Mutating a nanobody against an AraC effector-binding domain

The target is an AraC effector-binding domain-containing protein from Paenibacillus albidus.

Target sequence: MNTEIVHKGEFTLCGISTRTTNAEEMSGKGRLSQLWQDYFSSSLASRVADPSSQLIYALYTDYESDASGAYTVIVGQDVAAEEVNPADGYQYAKVPEGKYMVFTVPAGPVYEKVAQTWGEIWAYFQNAAEVRTYIGDYECYDSRNADPAEIKIYIGIQ

Starting nanobody, numbered sequentially rather than by an antibody scheme: QVQLQESGGGLVQPGGSLRLSCAASGDTSGNLFEGWYRQSPGKQRELVATIAVGGFTKHVYSVKGRFTISRENAKNAWYLQMNSLKPEDTGVYYCHAGSLGFKQSWGQGTQVTVSS

Predicted starting complex, target first:
Amino acid sequence: MNTEIVHKGEFTLCGISTRTTNAEEMSGKGRLSQLWQDYFSSSLASRVADPSSQLIYALYTDYESDASGAYTVIVGQDVAAEEVNPADGYQYAKVPEGKYMVFTVPAGPVYEKVAQTWGEIWAYFQNAAEVRTYIGDYECYDSRNADPAEIKIYIGIQ
Amino acid sequence: QVQLQESGGGLVQPGGSLRLSCAASGDTSGNLFEGWYRQSPGKQRELVATIAVGGFTKHVYSVKGRFTISRENAKNAWYLQMNSLKPEDTGVYYCHAGSLGFKQSWGQGTQVTVSS
Repeated sequence: MNTEIVHKGEFTLCGISTRTTNAEEMSGKGRLSQLWQDYFSSSLASRVADPSSQLIYALYTDYESDASGAYTVIVGQDVAAEEVNPADGYQYAKVPEGKYMVFTVPAGPVYEKVAQTWGEIWAYFQNAAEVRTYIGDYECYDSRNADPAEIKIYIGIQ
Repeated sequence: QVQLQESGGGLVQPGGSLRLSCAASGDTSGNLFEGWYRQSPGKQRELVATIAVGGFTKHVYSVKGRFTISRENAKNAWYLQMNSLKPEDTGVYYCHAGSLGFKQSWGQGTQVTVSS
């Protein structure tokens, strides 16, 4: 498990969102699989101006409490502040400035490796000195230098 | 470009079972979602079941408990096991996937007909 701690500046996502719980997602009644399909079917996916900068983000935010409560997920892409246009019907969210612990997802089938990495994150934080903030955590799917694509999970910490 | 091909459709009596397969022409390890849609006569294409990144699955209400989506990494394939089939399940079934780089693929469809 590769980790590092970084400071990230604030940035803005434009995407499609849903609100869910881990219990719902584990039951087969979840909303996250549909969210990914909705994003790919949207006009947002076709608005990529530079194919070489094909970053996709999944932001976990608006936590009711911690990972045991409800939270919002936004799947989308970063946009410049001047591109924000709430009237277009998409969700805009700010990914918080702050300190993040970064977990690199190993190469392999994305379904399995992303899920495994989240499991390792949860296990890590059971007894970690670092304290999660729960103000925003995100996955970054980077295919710009694709082979293999680089996937990282950013966990907000104090 | 990855191509998708469905198989396993056919004619079946109510209460019967079918297993649909979606075979991809290339590597699927970068897929962010995989799914099955269907189009019934006179209706729009609708989601039936999906798997997405992180291993999350969804089955729409009308097929919950009867259909199961699964995947096989080594074969670049995913499946729809359909049990307790009803006449309203009749339609053309399509497999669908989206991957890193904003790429999407659709199969050409396989007919499922449930009638006595």

All structures and binding effects here are model predictions, and experiments might show otherwise.

Mutating His96 to Asn in the binder's CDR3 is expected to raise affinity for the target over the starting design, which is the initial reference. The histidine has no stable partner, whereas the smaller asparagine hydrogen-bonds to Gln37 on a target helix. Two amides can pair as donor and acceptor, which plausibly explains the gain. This candidate becomes the reference.

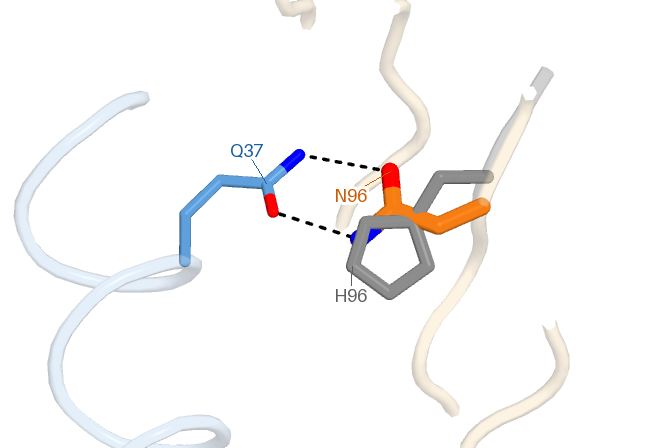
His96 to Asn beside target Gln37, with the old side chain in gray, the new one in orange and the target in blue. Here and below, any dashes link polar atoms that lie close in one sampled model; the text follows the consensus of the predictions, so the two can differ.

Once Gly55 in CDR2 is changed to Asn, the binder is predicted to grip the target more tightly than the reference does. Glycine only grazes target Tyr111, while asparagine rests against target Tyr60 and Trp118. A side chain here apparently reaches aromatic surface that glycine leaves unused. The mutation is carried forward.

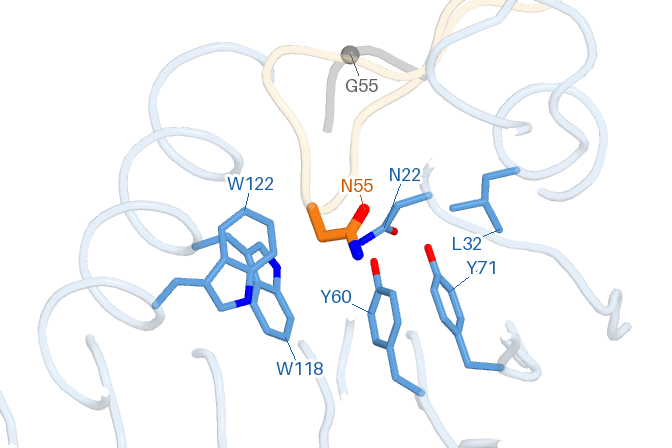
Gly55 to Asn near target Tyr60 and Trp118, with the old binder laid onto the new pose.

There is reason to expect that combining Phe33 to Ile, Gly101 to Asp and Lys103 to Arg makes binding neither appreciably stronger nor weaker. In CDR1, isoleucine covers target Trp36, Gln37 and Phe40, as phenylalanine does. Both CDR3 positions stay at the fringe of the interface, so their charges probably count for little. The reference is unchanged.

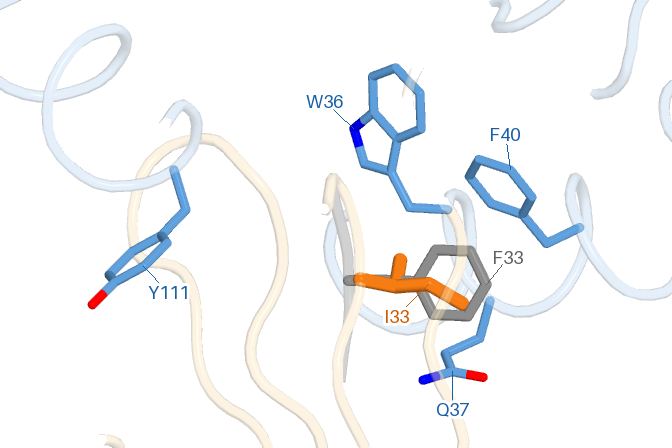
Phe33 to Ile with target Trp36, Gln37, Phe40 and Tyr111.

Compared with the reference, the binder carrying Gly101 to Ala shows a predicted loss of affinity. Alanine trades glycine's faint contacts with target Pro51, Ser52 and Ser143 for an equally faint one with Asp147. Meanwhile binder Phe102 leaves target Tyr39, Pro51 and Gln54, suggesting that the added methyl group shifts the loop. Glycine stays.

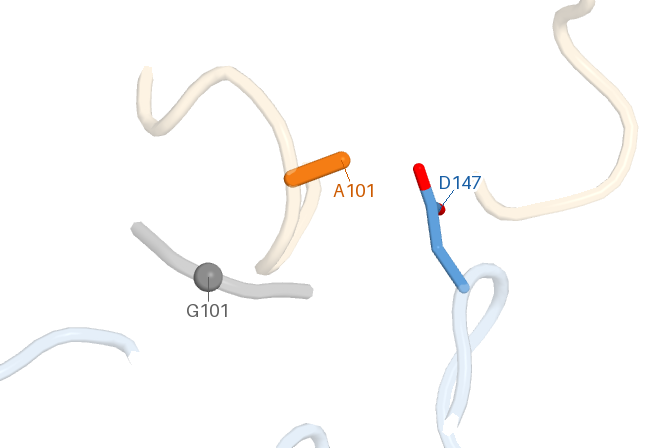
Gly101 to Ala near target Asp147, with the old binder laid onto the new pose.

With Leu100 changed to Lys in CDR3, modelled engagement with the target fades sharply. Leucine lies against target Tyr141 and Ser143, while lysine leaves the tyrosine and forms a salt bridge with target Asp147. The bond between binder Asn96 and target Gln37 also disappears. The ion pair seems a poor return for these losses, and the candidate is dropped.

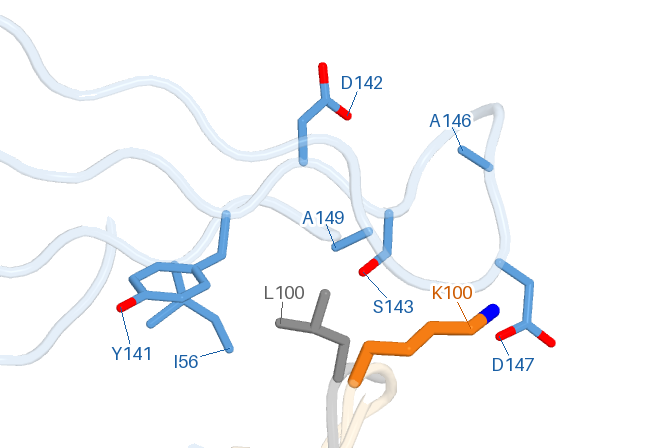
Leu100 to Lys with target Tyr141, Ser143 and Asp147.

Together, Asn55 to Trp, His59 to Phe and Phe102 to Leu are predicted to render the binder stickier toward the target. Tryptophan keeps target Tyr60 and Trp118 and extends to Asn22, Glu25, Met26 and Trp122, a partly aromatic patch that suits its broad ring. Binder Phe59 gives up histidine's hydrogen bond to target Glu25 but lies against that residue and Met26. Binder Leu102 remains in the largely hydrophobic site around target Tyr39 and Ile56. The credit cannot be divided, and all three mutations enter the reference.

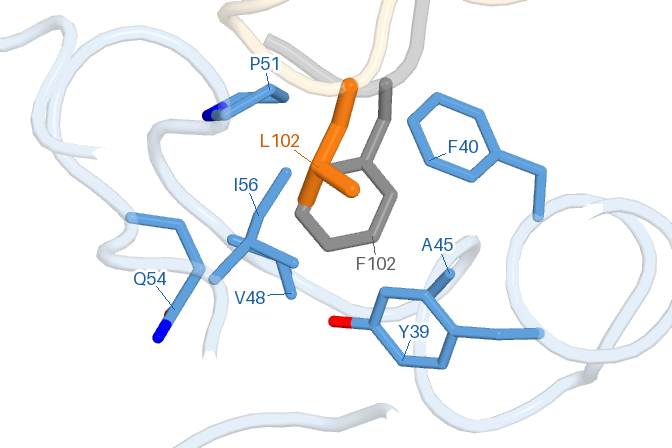
Phe102 to Leu among target Tyr39, Phe40, Val48 and Ile56.

Introducing Trp55 to His, Phe59 to Gly and Gly101 to Gln is expected to lower affinity greatly. Histidine retains the aromatic neighbors and hydrogen-bonds to target Asn22, but neither it nor the new glycine covers target Glu25 and Met26. Binder position 101 also loses the backbone hydrogen bond it makes to target Ser143 in the reference. Any of these losses may contribute, and none of the mutations is kept.

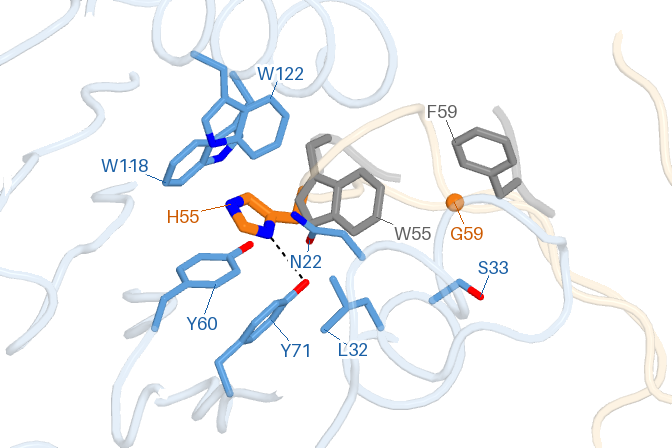
Trp55 to His and Phe59 to Gly with target Asn22, Ser33, Tyr60 and Trp118.

Once Phe33 to Val and Thr57 to Ile are made, the modelled binder grips more loosely than the reference. Valine preserves phenylalanine's partners, though with less surface to offer them. In CDR2, threonine sits against target Tyr111, which isoleucine scarcely reaches. Either change could be responsible, and both are set aside.

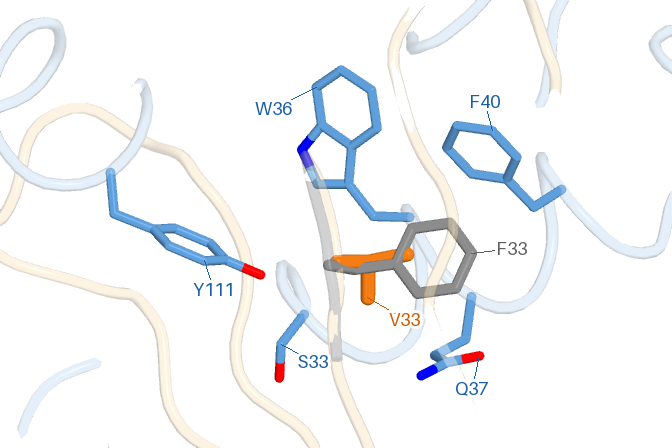
Phe33 to Val with target Trp36, Gln37 and Phe40.

There is reason to expect that Ser29 to Asp, Phe33 to His and Leu100 to Phe together make binding much weaker. Binder Asp29 keeps the backbone bond to target Val110, and the new phenylalanine spreads to target Val110, Ser143 and Ile151. Histidine hydrogen-bonds to target Gln37 but loses Trp36 and the backbone bond to Tyr111. A polar ring may suit that site poorly, although its effect is not isolated. The reference stands.

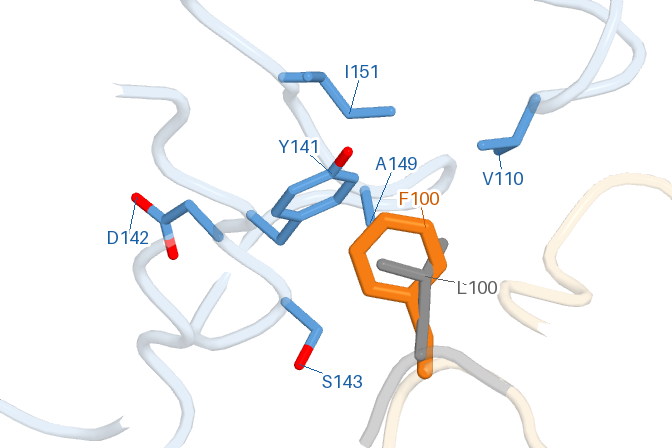
Leu100 to Phe with target Val110, Tyr141, Ala149 and Ile151.

Relative to the reference, the binder carrying Phe56 to Pro shows a large predicted loss of affinity. The phenylalanine rests on target Leu32 and Ser33, but the mutant cannot be placed reliably, so its contacts are unknown. Proline removes the aromatic ring and constrains the backbone, either of which could disturb CDR2. Phenylalanine is retained.

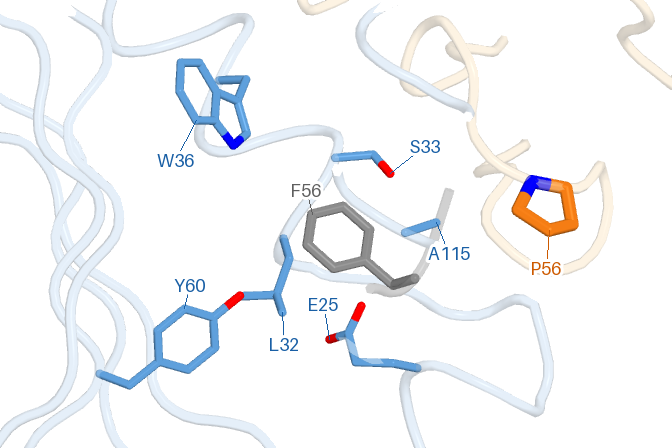
Phe56 to Pro near target Leu32, Ser33 and Trp36, with the candidate laid onto the earlier design's pose.

With Gly101 to Asp alone, predicted engagement with the target fades. Glycine's backbone hydrogen bond to target Ser143 is lost, and aspartate finds no lasting partner. Farther away, binder Phe33 and Val53 lose contacts with target Tyr111, which may reflect a shift in how the binder sits. The candidate is not adopted.

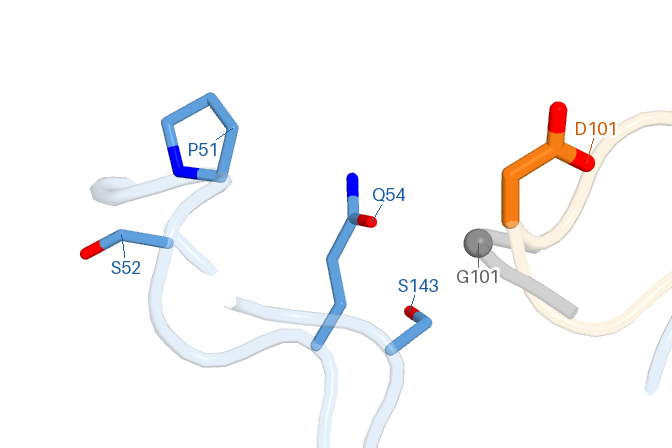
Gly101 to Asp with target Pro51, Ser52, Gln54 and Ser143.

Leu32 to Lys and Phe33 to Glu are predicted to render the binder far less sticky. In the reference, both CDR1 residues press against target Trp36 and Phe40, and the leucine also meets target Tyr141. No trustworthy bound arrangement emerges for the mutant. Burying charges against these rings would probably carry a heavy cost in lost hydration. The pair is discarded.

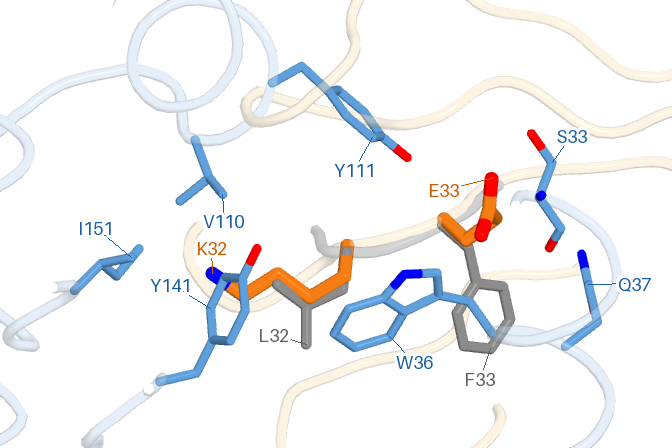
Leu32 to Lys and Phe33 to Glu near target Trp36, Gln37 and Tyr141, laid onto the earlier design's pose.

Combining Leu32 to Phe, Ala52 to Ile and Ser99 to Thr in the binder is expected to lower affinity severely. The leucine and alanine both adjoin target Trp36, while the serine only brushes target Phe40. Every replacement is larger, so crowding is plausible, but the mutant's placement is too uncertain to confirm it. The reference is kept.

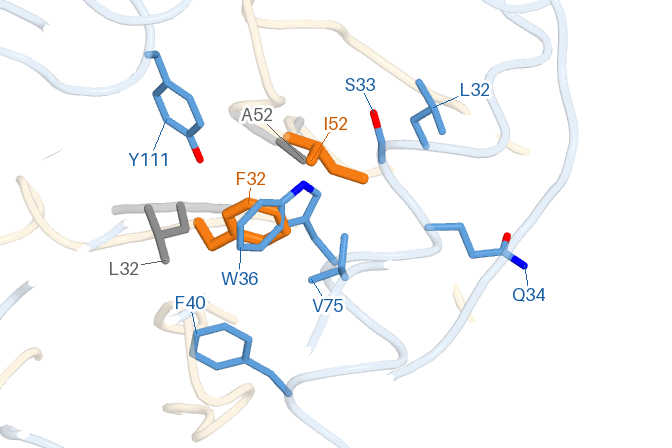
Leu32 to Phe and Ala52 to Ile near target Ser33, Trp36 and Phe40, laid onto the earlier design's pose.

Once Phe33 to Ile is made by itself, the binder is predicted to hold the target more loosely than the reference does. Isoleucine retains target Trp36, Gln37 and Phe40 and the backbone bond to Tyr111, so the local contacts explain little. Elsewhere, binder Ser29 slips off target Pro109 and binder Thr57 off target Tyr111, which may contribute. The candidate is passed over.

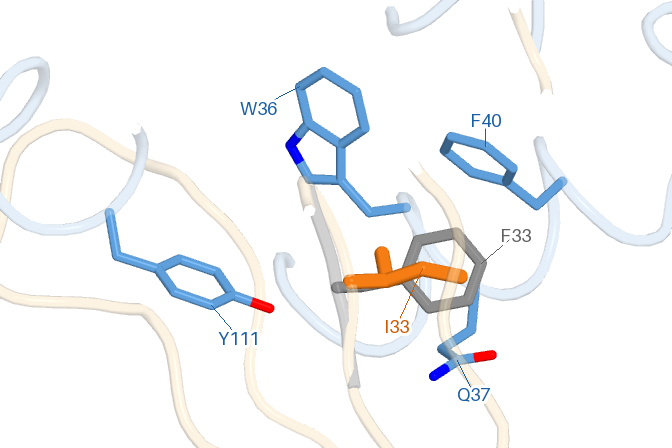
Phe33 to Ile beside target Trp36, Gln37, Phe40 and Tyr111.

There is reason to expect that pairing Phe33 to Ile with Gly101 to Asp makes binding stronger. Isoleucine again keeps phenylalanine's partners, and aspartate again forfeits the bond to target Ser143. Now, however, binder Phe56 reaches target Trp36, and binder Tyr61 hydrogen-bonds to target Gln34. These additions may help, but they do not show why two mutations that are each unfavorable on this same reference are favorable together. The pair enters the reference.

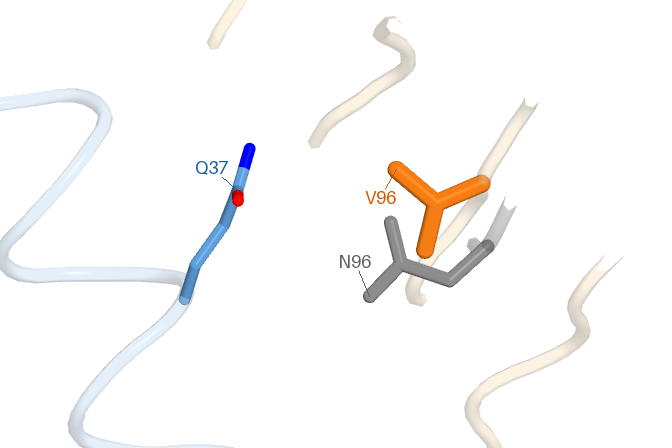
Asn96 to Val beside target Gln37.



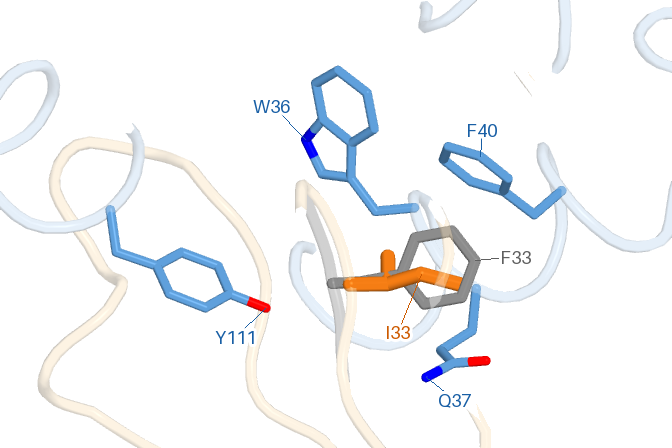
Phe33 to Ile among target Trp36, Gln37, Phe40 and Tyr111.

One candidate precedes that pair and is judged against the reference that still has Phe33 and Gly101: the binder carrying Asn96 to Val shows a large predicted loss of affinity. Valine's side chain cannot replace asparagine's hydrogen bond to target Gln37, a likely cause, although the mutant has no dependable placement. Asparagine stays.

With Phe56 changed to Leu in the reference that carries Ile33 and Asp101, modelled engagement fades. Phenylalanine spans target Leu32, Ser33 and Trp36, whereas leucine meets Met26 instead. With the proline result, this suggests that a nonpolar side chain is insufficient and that the ring's size or shape matters. The mutation is dropped.

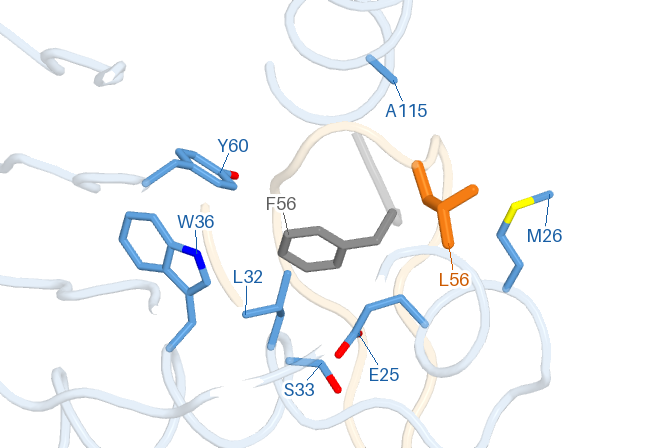
Phe56 to Leu with target Met26, Leu32, Ser33 and Trp36.

Ala52 to Asp is predicted to render the binder much less sticky. Alanine fits against target Ser33 and Trp36, while aspartate hydrogen-bonds to the serine and leaves the tryptophan. Backbone bonds from binder Ile33 and Glu34 to target Tyr111, and from binder Val53 to target Trp36, also vanish. A larger, charged group probably disrupts this close fit, so alanine stays.

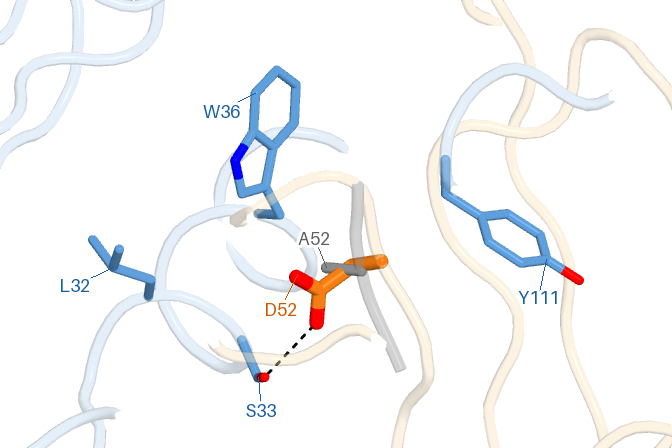
Ala52 to Asp with target Leu32, Ser33, Trp36 and Tyr111.

The best design carries Phe33 to Ile, Gly55 to Trp, His59 to Phe, His96 to Asn, Gly101 to Asp and Phe102 to Leu. Its interface is modelled with confidence, and it is predicted to bind far better than the starting nanobody.

Final sequence: QVQLQESGGGLVQPGGSLRLSCAASGDTSGNLIEGWYRQSPGKQRELVATIAVGWFTKFVYSVKGRFTISRENAKNAWYLQMNSLKPEDTGVYYCNAGSLDLKQSWGQGTQVTVSS

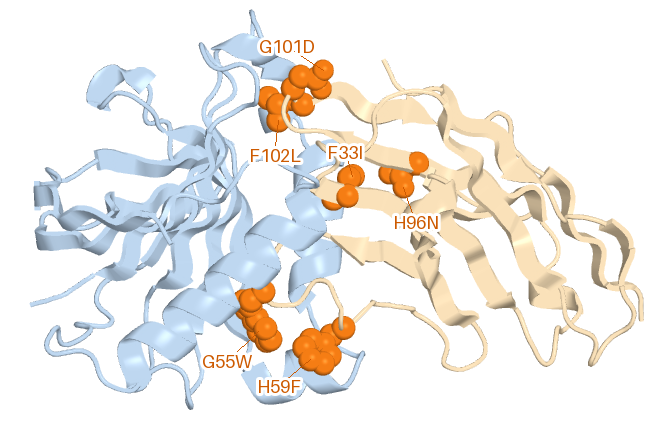
The final complex, with the target in pale blue, the binder in pale orange and the side chains that differ from the start as orange spheres.

The predictions favor a binder that covers target Trp36 and Phe40 with nonpolar side chains at positions 32 and 33, supported around Trp36 by a small Ala52, Val53 and an aromatic Phe56. Target Gln37 calls for a hydrogen-bonding partner, supplied by binder Asn96 alongside Tyr37 and Thr50. Position 55 benefits from a side chain that reaches target Tyr60 and Trp118, with Trp55 favored in combination with Phe59 and Leu102. Binder Leu100 is best left against target Tyr141, and the backbone bonds to target Val110 and Tyr111 appear worth preserving.

The predictions disfavor charge at binder positions 32 and 33 together, aspartate at 52, lysine at 100, and removal of the ring at 56 or the amide at 96. Added bulk at 32 and 52 is also suspect. In this background, Ile33 and Asp101 are favored only as a pair, so neither should be introduced alone.